# An antibody interface with the PLAT domain of pancreatic lipase

The target was the PLAT domain of human pancreatic triacylglycerol lipase, an enzyme that digests dietary fat. The site spanned several strands and their neighbouring loops.

Target sequence: WRYKVSVTLSGKKVTGHILVSLFGNKGNSKQYEIFKGTLKPDSTHSNEFDSDVDVGDLQMVKFIWYNNVINPTLPRVGASKIIVETNVGKQFNFCSPETVREEVLLTLTPC

Starting antibody Fv: VH: QVQLVQSGAEVKKPGASVKVSCKASGYDLKFNPIHWVRQAPGQGLEWMGYIFAKIGLTKYNEKFKGKATMTSDTSASTAYMELSSLRSDDTAVYYCARQADFGLSMAYWGQGTTVTVSS VL: DIVMTQSPSTLSASVGDRVTITCKASQSVSNYLAWYQQKPGKAPKLLISDATTLQSGVPSRFSGSGSGTEFTLTISSLQPDDFATYFCQQLYYYPRTFGQGTKLEIK

Structure prediction before any mutation:
């Protein structure tokens, strides 16, 4: 099942990886990398991927990020908005005001 | 069932290098970080770093930068840790461990590989 | 580096005793703490994740508590199989440091 995911970032500017997993009424997806590089606040990054699971209608999404380096100040990054488009043209919007340190899951809810 | 099987014991002279292998089964190695932990004789545990093959990321404890090199071969389901310029104080048991599916703890451990460095 | 200090360093106890091992962090590590059991000649085994979450297959006599800087592993009724060394590990800061260990000896 094909999904198109767009992530609008928040928090600190770092270099790293952002990944998203999809949670729907029919199932949950694996984590898929959306972007690697400079994670700039207010920038939007998009990717398309094929899931082996049909999640159905999306109920929430989870965001996680990895710093390329160890930073002892533990900078925080978030996803203020995530937009998911399915192969049948349905669009789902998710929001969160929160930021998280690397390797901590951030849950986004419908908005 | 997740299983990590490490290569056998090594005896080395100072100045040599050693490469320890960690073969994973029961899951696809690339999807979870593989950590390396050392335990010197009669001592506690020391975190060395991890490799996360899915995203091509390696993180080292600063103490082991330049000493340890962590790599993986996902087609062989094997992680590696190489120690260079061995000294007698590198004598230890070296463990590989897989990170949990959720959270940061090390849920599955290899049996350990004893590396002895003696002149 | 975050220093994790365990107490006691060695503990002698009898079968059936309630035992408590503490772990103190030099800075707050929130709930990012794991407990491991290690028997002689064996790899460590994960007992507790996230300070309080018991791992599958671990006997219910084990429990974890605490947050921030002070954490406790409790064995409610000590069994012969519990003879081991116990380690805490903080997972909040890099490097992910372990405590020095607590050796539990059966009296």

Residues are numbered sequentially along each chain, with HC and LC marking the antibody's heavy and light chains. On the target, the strands contributed H17, L19, Y32, E33 and Y66, while the loops included K30, Q31, I70, L74 and the stretch from R101 to L105. All structures and effects on binding described here were computed, and none was measured. Each design was made from the best design so far and compared with it.

## The strand face and the charged loop

The first design swapped F to V at HC position 52 and R to H at LC position 96. The phenylalanine had rested on target Y66, and the arginine had formed a salt bridge with target E103. Predicted binding was far weaker. Valine still reached target Y66, but histidine made no salt bridge, and LC Y92 lost its hold on target R101. Losing the charge pair or the ring could each have contributed.

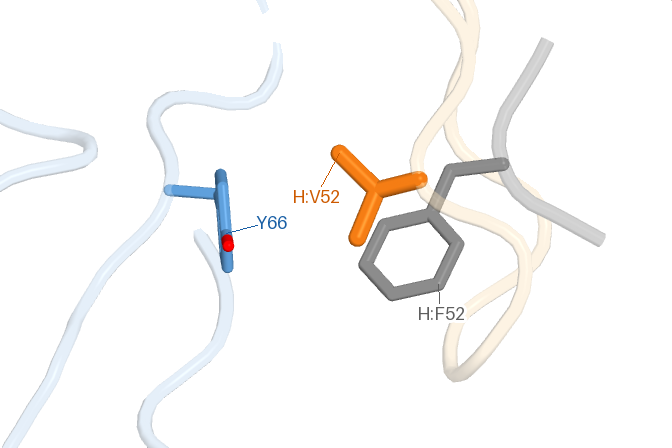
F to V at HC position 52 beside target Y66, with the old side chain gray, the new one orange and the target blue. In every panel, a dashed line is a polar contact in that particular model; only those that persist from model to model count as bonds in the text.

The next swaps were P to E at HC position 33 and K to Y at HC position 54. The proline had no steady contact, and the lysine only grazed target Q31. Predicted affinity was about the same. HC Y54 lay against target L19, Y32 and E33, hydrogen bonding to the backbone of the last. HC E33 bonded to target Y66 but approached target E103, so repulsion may have offset the gains.

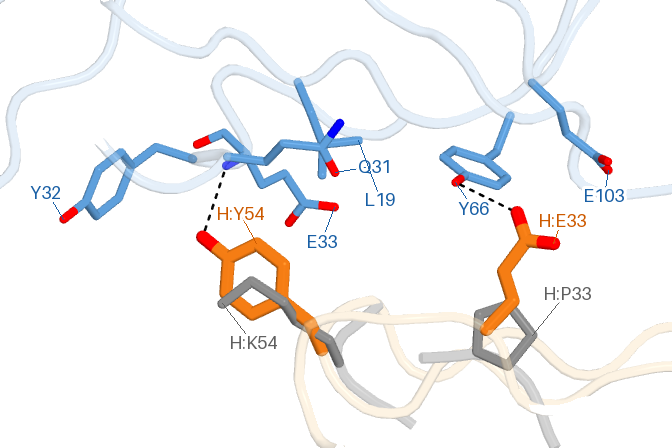
K to Y at HC position 54 and P to E at HC position 33, with target L19, Y32, E33, Y66 and E103.

Both swaps were then combined with F to Y at HC position 31, where the ring had brushed target K30. This design also matched the start in silico. HC Y31 settled against target K30 and HC Y54 repeated its contacts, but HC E33 again neared target E103, which lost its hydrogen bond from HC Y50. Gains and costs plausibly cancelled.

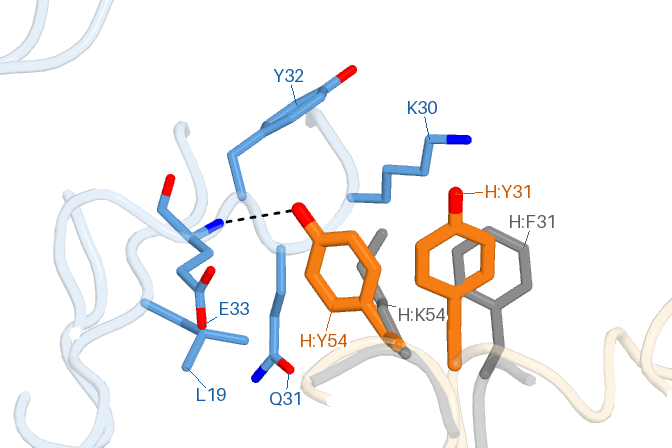
K to Y at HC position 54 and F to Y at HC position 31, with target L19, K30, Y32 and E33.

Another design swapped F to M at HC position 52, K to T at HC position 59 and R to K at LC position 96. HC F52 had touched target Y66 and LC R96 had paired with target E103, while HC K59 had engaged target I70, E102 and the N67 backbone. The design was far inferior by the score. It had no reliable modelled pose, so contacts could not identify the cause.

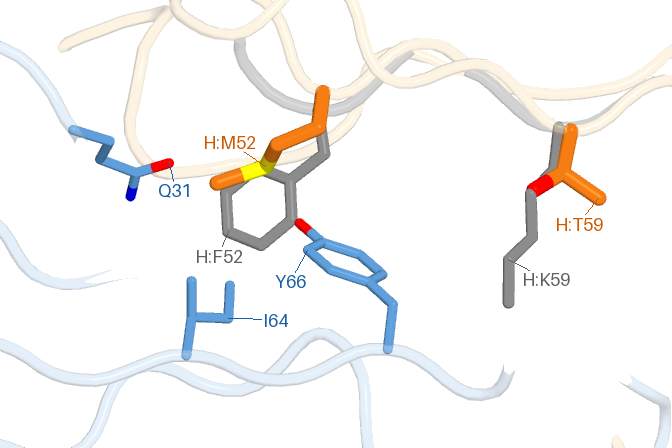
F to M at HC position 52 and K to T at HC position 59 near target Q31, I64 and Y66, with the old binder overlaid on the new pose.

## CDR-L3, CDR-H2 and the surface around target I70

Y to F at LC position 94 came with I to L at HC position 34 and Q to E at HC position 99. The tyrosine had touched target I70 and hydrogen bonded to target E103, which the glutamine grazed; the isoleucine had no steady contact. Predicted binding hardly changed. LC F94 lay against target I70, E102 and E103, suggesting that the hydroxyl was dispensable. HC E99 approached target E103 without evident net cost.

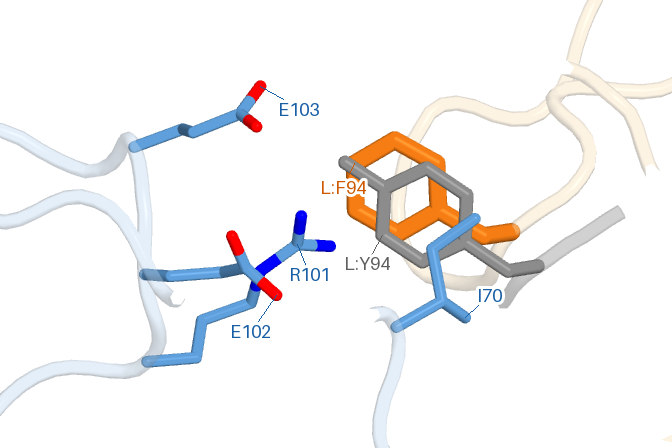
Y to F at LC position 94, with target I70, R101, E102 and E103.

Next came F to I at HC position 52, Q to H at HC position 99 and Y to W at LC position 93. The old residues had met target Y66, E103 (faintly) and L74, respectively. The design underperformed in silico. Tryptophan spread across target I70, N71, P72 and L74, but HC I55 lost target L19 and Y66. Although HC I52 still touched target Y66, a ring there may have seated CDR-H2 better.

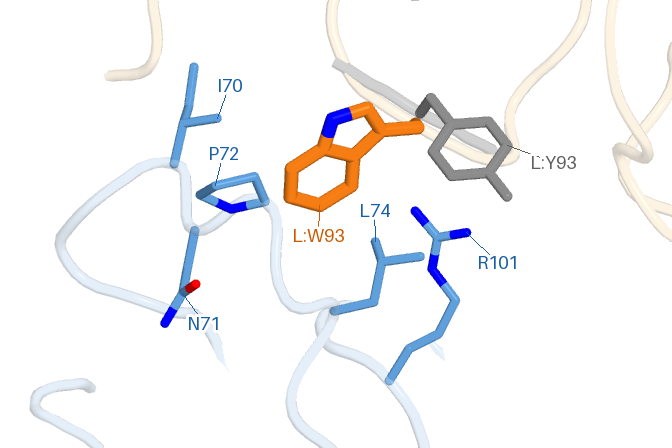
Y to W at LC position 93, with target I70, N71, P72 and L74.

Three LC swaps followed: N to K at position 31, Y to F at position 32 and Y to S at position 94. The asparagine had no steady partner, LC Y32 had touched target V104, and LC Y94 had met target I70 and E103. Predicted affinity stayed level. Phenylalanine kept target V104 and serine kept target I70, so the lost hydrogen bond again seemed unimportant.

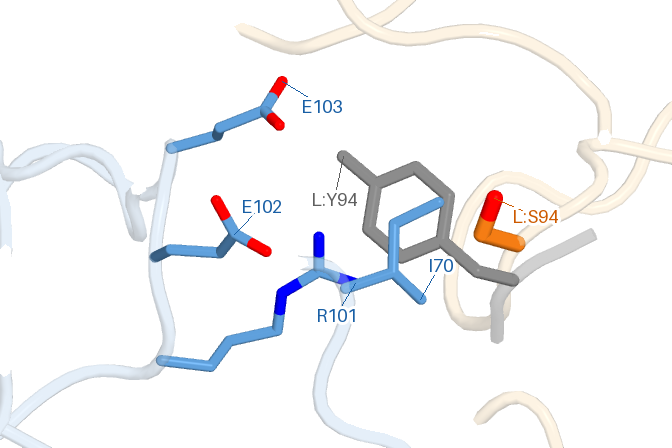
Y to S at LC position 94, with target I70, R101, E102 and E103.

Y to S at LC position 94 was also tried with F to N at HC position 52, the neighbour of target Y66, and M to F at HC position 106, which lacked steady contact. This design was expected to be a far weaker binder, and its placement was uncertain. Since the serine had just been tolerated, suspicion fell on the HC swaps, particularly the small polar residue replacing a ring.

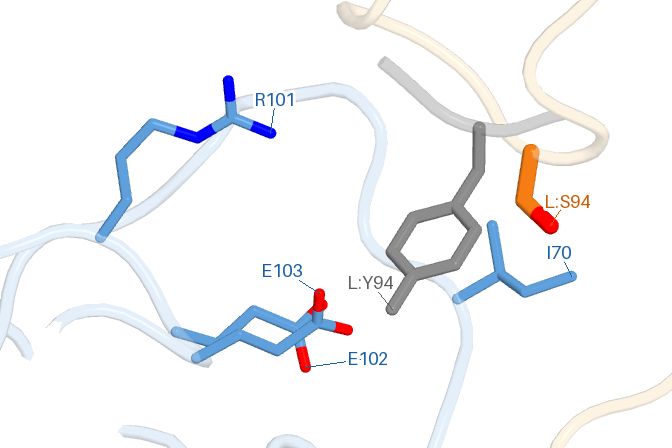
Y to S at LC position 94, shown beside target I70 and R101 to E103.

The following design swapped F to Y at HC position 52, against target Y66, and S to R at LC position 30, which had no steady partner. It tied with the start by the score. Tyrosine retained target Y66 and added a hydrogen bond to target Q31, while arginine approached the like charge of target R76. Keeping the ring probably preserved the fit.

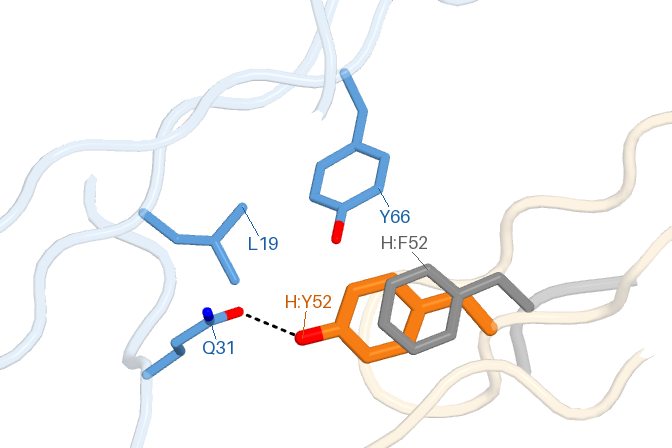
F to Y at HC position 52, with target L19, Q31 and Y66.

## The antibody loops around target R101 and E103

Y to V at LC position 92 was paired with R to Y at LC position 96. LC Y92 had lain against target L74 and R101, with a backbone hydrogen bond to the latter, and the arginine had bridged to target E103. Predicted affinity was far lower, and no dependable pose emerged. Tyrosine could not supply a positive charge and valine offered less surface, so either swap might have been responsible.

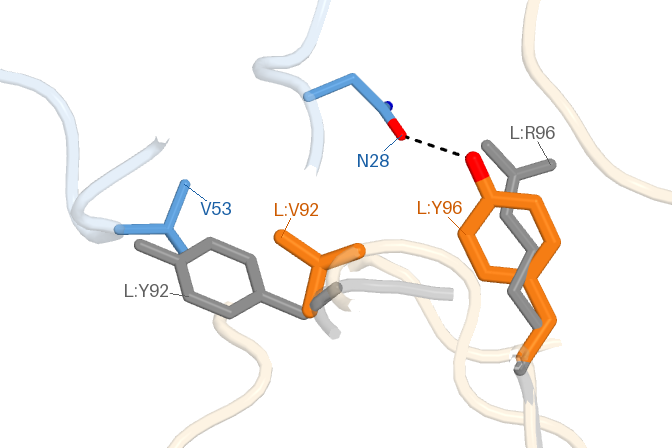
Y to V at LC position 92 and R to Y at LC position 96 near target N28 and V53, with the old binder overlaid on the new pose.

Q to E at HC position 99 then accompanied Y to A at LC position 94. The glutamine had skimmed target E103, and the tyrosine had contacted target I70 and E103. The design performed like the start in silico. Glutamate made no steady contact, and even alanine reached target I70, implying that LC position 94 needed little bulk.

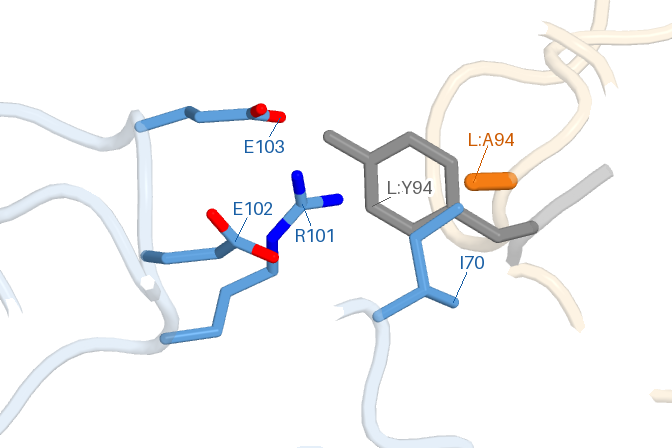
Y to A at LC position 94, with target I70, R101, E102 and E103.

The next design swapped M to F at HC position 106 and L to N at LC position 91. Only the leucine had touched the target, lightly, at R101. Predicted binding was essentially unchanged. LC N91 made a backbone hydrogen bond with target R101, and HC F106 found no steady partner. Nearby contacts were both gained and lost, perhaps in balance.

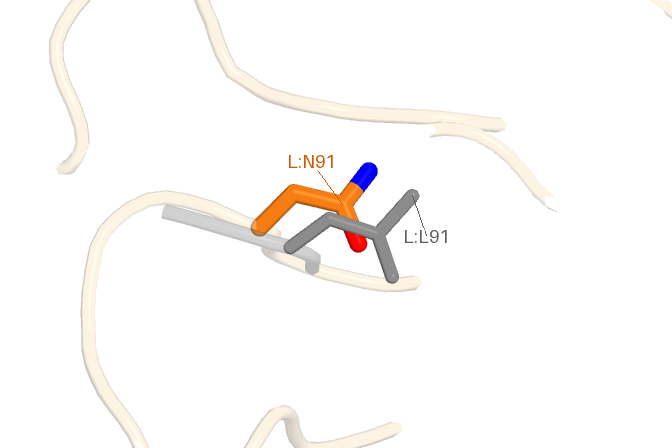
L to N at LC position 91, with no target residue close enough to be drawn.

K to A at HC position 30 and K to G at HC position 54 were combined with Y to P at LC position 94. Neither lysine had a firm contact, whereas the tyrosine had met target I70 and E103. The design was comparable to the start by the score. None of the new residues steadily touched the target, suggesting that the old side chains had contributed little.

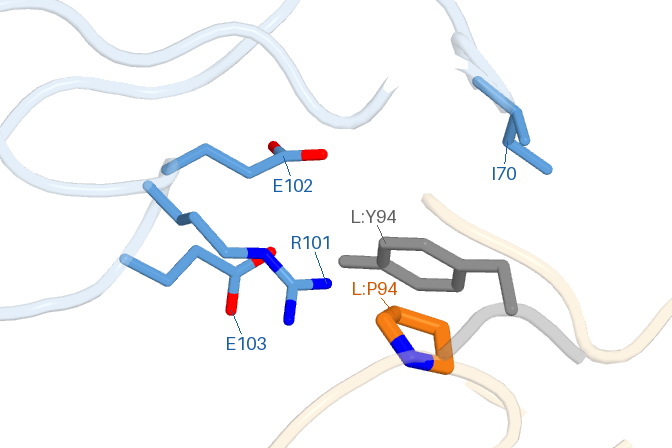
Y to P at LC position 94, with target I70, R101, E102 and E103.

I to F at HC position 55 came with Y to Q at LC position 92. The isoleucine had nestled among target H17, L19, E33 and Y66, and the tyrosine against target L74 and R101. The design greatly underperformed in silico and could not be placed reliably. Phenylalanine may have fitted that patch poorly, or glutamine may have been a poor substitute for the ring.

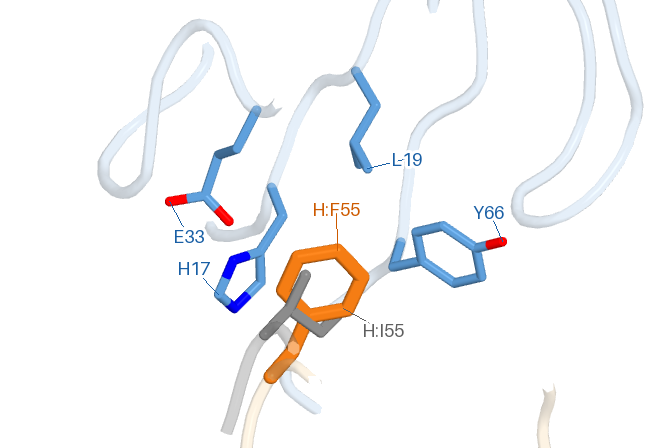
I to F at HC position 55, with target H17, L19, E33 and Y66.

M to F at HC position 106 was next paired with R to K at LC position 96. The methionine had no steady contact, and the arginine had paired with target E103 near target R101. Predicted binding was slightly stronger, and this became the best design so far. Lysine kept the salt bridge and LC Y94 gained target E102, although HC Y50 lost its bond to target E103. These contacts did not clearly explain the small gain.

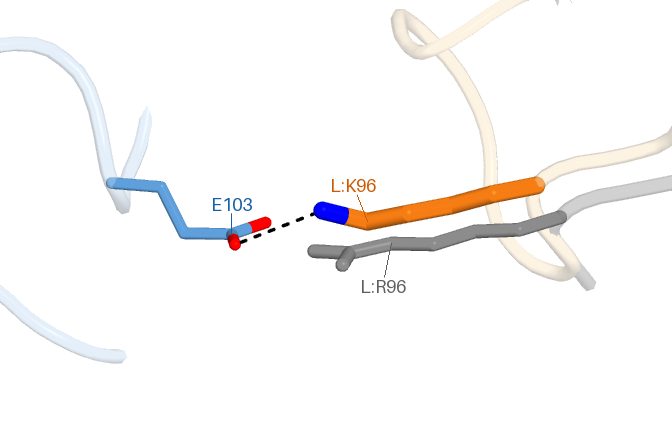
R to K at LC position 96 beside target E103.

## CDR-H1 and CDR-H2 on the strand face

With HC F106 and LC K96 carried forward, a design swapped I to S at HC position 55 and K to H at HC position 59. The isoleucine had covered target H17, L19, E33 and Y66, while the lysine had engaged target N67, V69 and E102. Predicted affinity was far lower, with no trustworthy pose. Loss of hydrophobic packing, of the salt bridge to target E102, or of both was the likely cause.

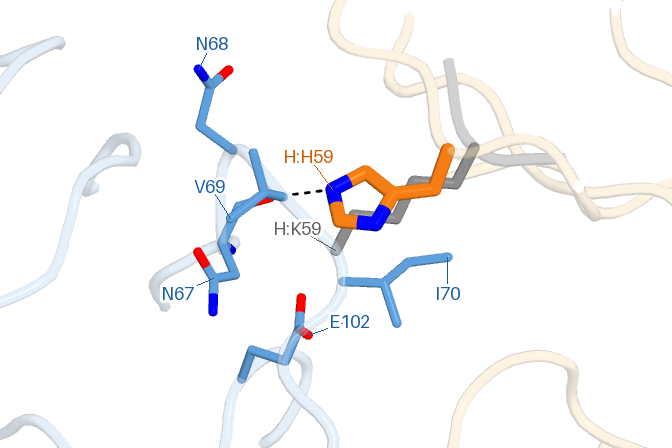
K to H at HC position 59, with target N67, V69, I70 and E102.

F to Y at HC position 31 and K to Y at HC position 54 were then tried together. In this background, the phenylalanine had rested on target K30 and the lysine had no steady contact. The design outperformed the best design so far in silico, and both swaps were kept. HC Y31 retained target K30, while HC Y54 added target L19, Y32 and E33, including the hydrogen bond to the backbone. Those additions offered a plausible explanation, though neither swap was isolated. The earlier neutral result with this pair hinted at a cost from HC E33, but the background had also differed.

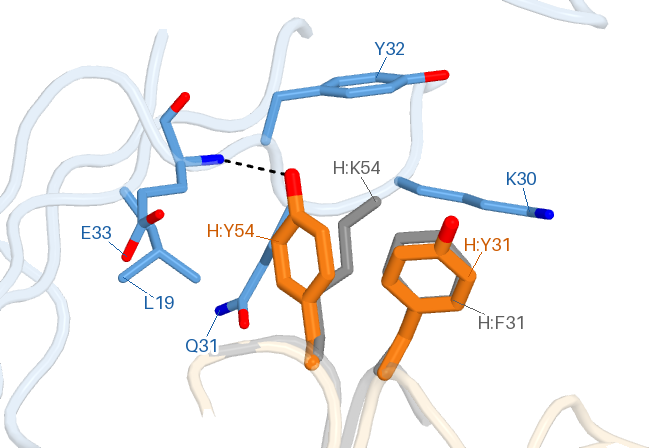
K to Y at HC position 54 and F to Y at HC position 31, beside target L19, K30, Y32 and E33.

Next, P to E at HC position 33 joined S to R at LC position 30. The proline had brushed target Y66, and the serine had no steady partner. This design was inferior by the score and was set aside. Glutamate hydrogen bonded to target Y66 but sat near target E103, while arginine sat near target R76. HC Y54 also lost target Y32, and HC I55 lost target L19. Repulsion and looser packing probably outweighed the gains.

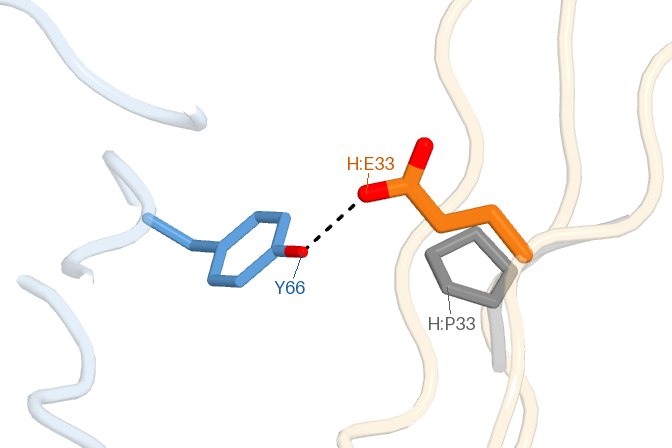
P to E at HC position 33 beside target Y66.

Three HC swaps followed: N to F at position 32, F to Y at position 52 and A to P at position 53. Only HC F52 had steady contacts, with target L19 and Y66. The design was expected to be a slightly stronger binder and was kept. HC Y52 preserved both contacts and hydrogen bonded to target Q31. The other new residues had no steady partners but may have shaped the loops, so the gain could not be assigned to one swap.

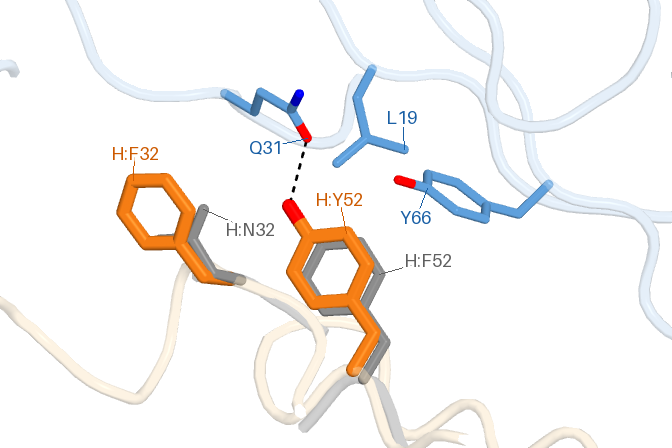
F to Y at HC position 52 and N to F at HC position 32, with target L19, Q31 and Y66.

## The whole interface

That design was the best overall, with far stronger predicted binding than the start and a confidently modelled interface. It carried HC Y31, F32, Y52, P53, Y54 and F106, together with LC K96.

Final sequence: VH: QVQLVQSGAEVKKPGASVKVSCKASGYDLKYFPIHWVRQAPGQGLEWMGYIYPYIGLTKYNEKFKGKATMTSDTSASTAYMELSSLRSDDTAVYYCARQADFGLSFAYWGQGTTVTVSS VL: DIVMTQSPSTLSASVGDRVTITCKASQSVSNYLAWYQQKPGKAPKLLISDATTLQSGVPSRFSGSGSGTEFTLTISSLQPDDFATYFCQQLYYYPKTFGQGTKLEIK

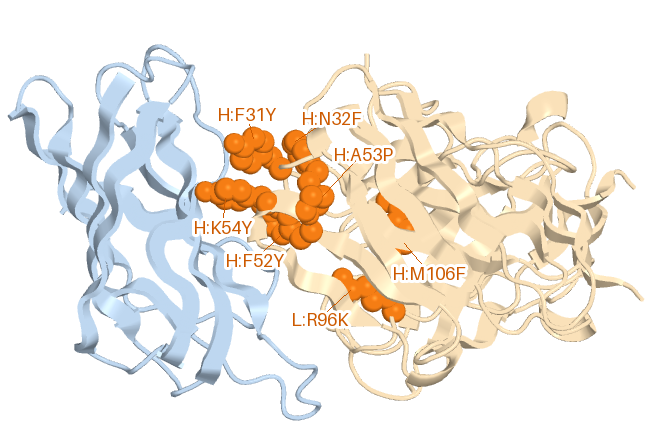
The whole final complex, with the target pale blue, the binder pale orange and side chains that differ from the start as orange spheres.

On the target's strand face, the predictions favored an aromatic ring at HC position 52 against Y66 and isoleucine at HC position 55 among H17, L19, E33 and Y66. They also favored tyrosines at HC positions 31 and 54, the first against target K30 and the second across target L19, Y32 and E33. At the loops, they favored keeping lysine at HC position 59 for target E102, lysine or arginine at LC position 96 for target E103, and tyrosine at LC position 92 for target L74 and R101. LC position 94 accepted rings, small residues and proline.

Because swaps came in groups, these preferences remained inferences. The predictions argued against removing the rings at HC position 52 and LC position 92, putting serine or phenylalanine at HC position 55, or giving up either positive charge facing target E102 and E103. They also gave no support to adding like charges beside target E103 or R76, even when a new hydrogen bond came with them.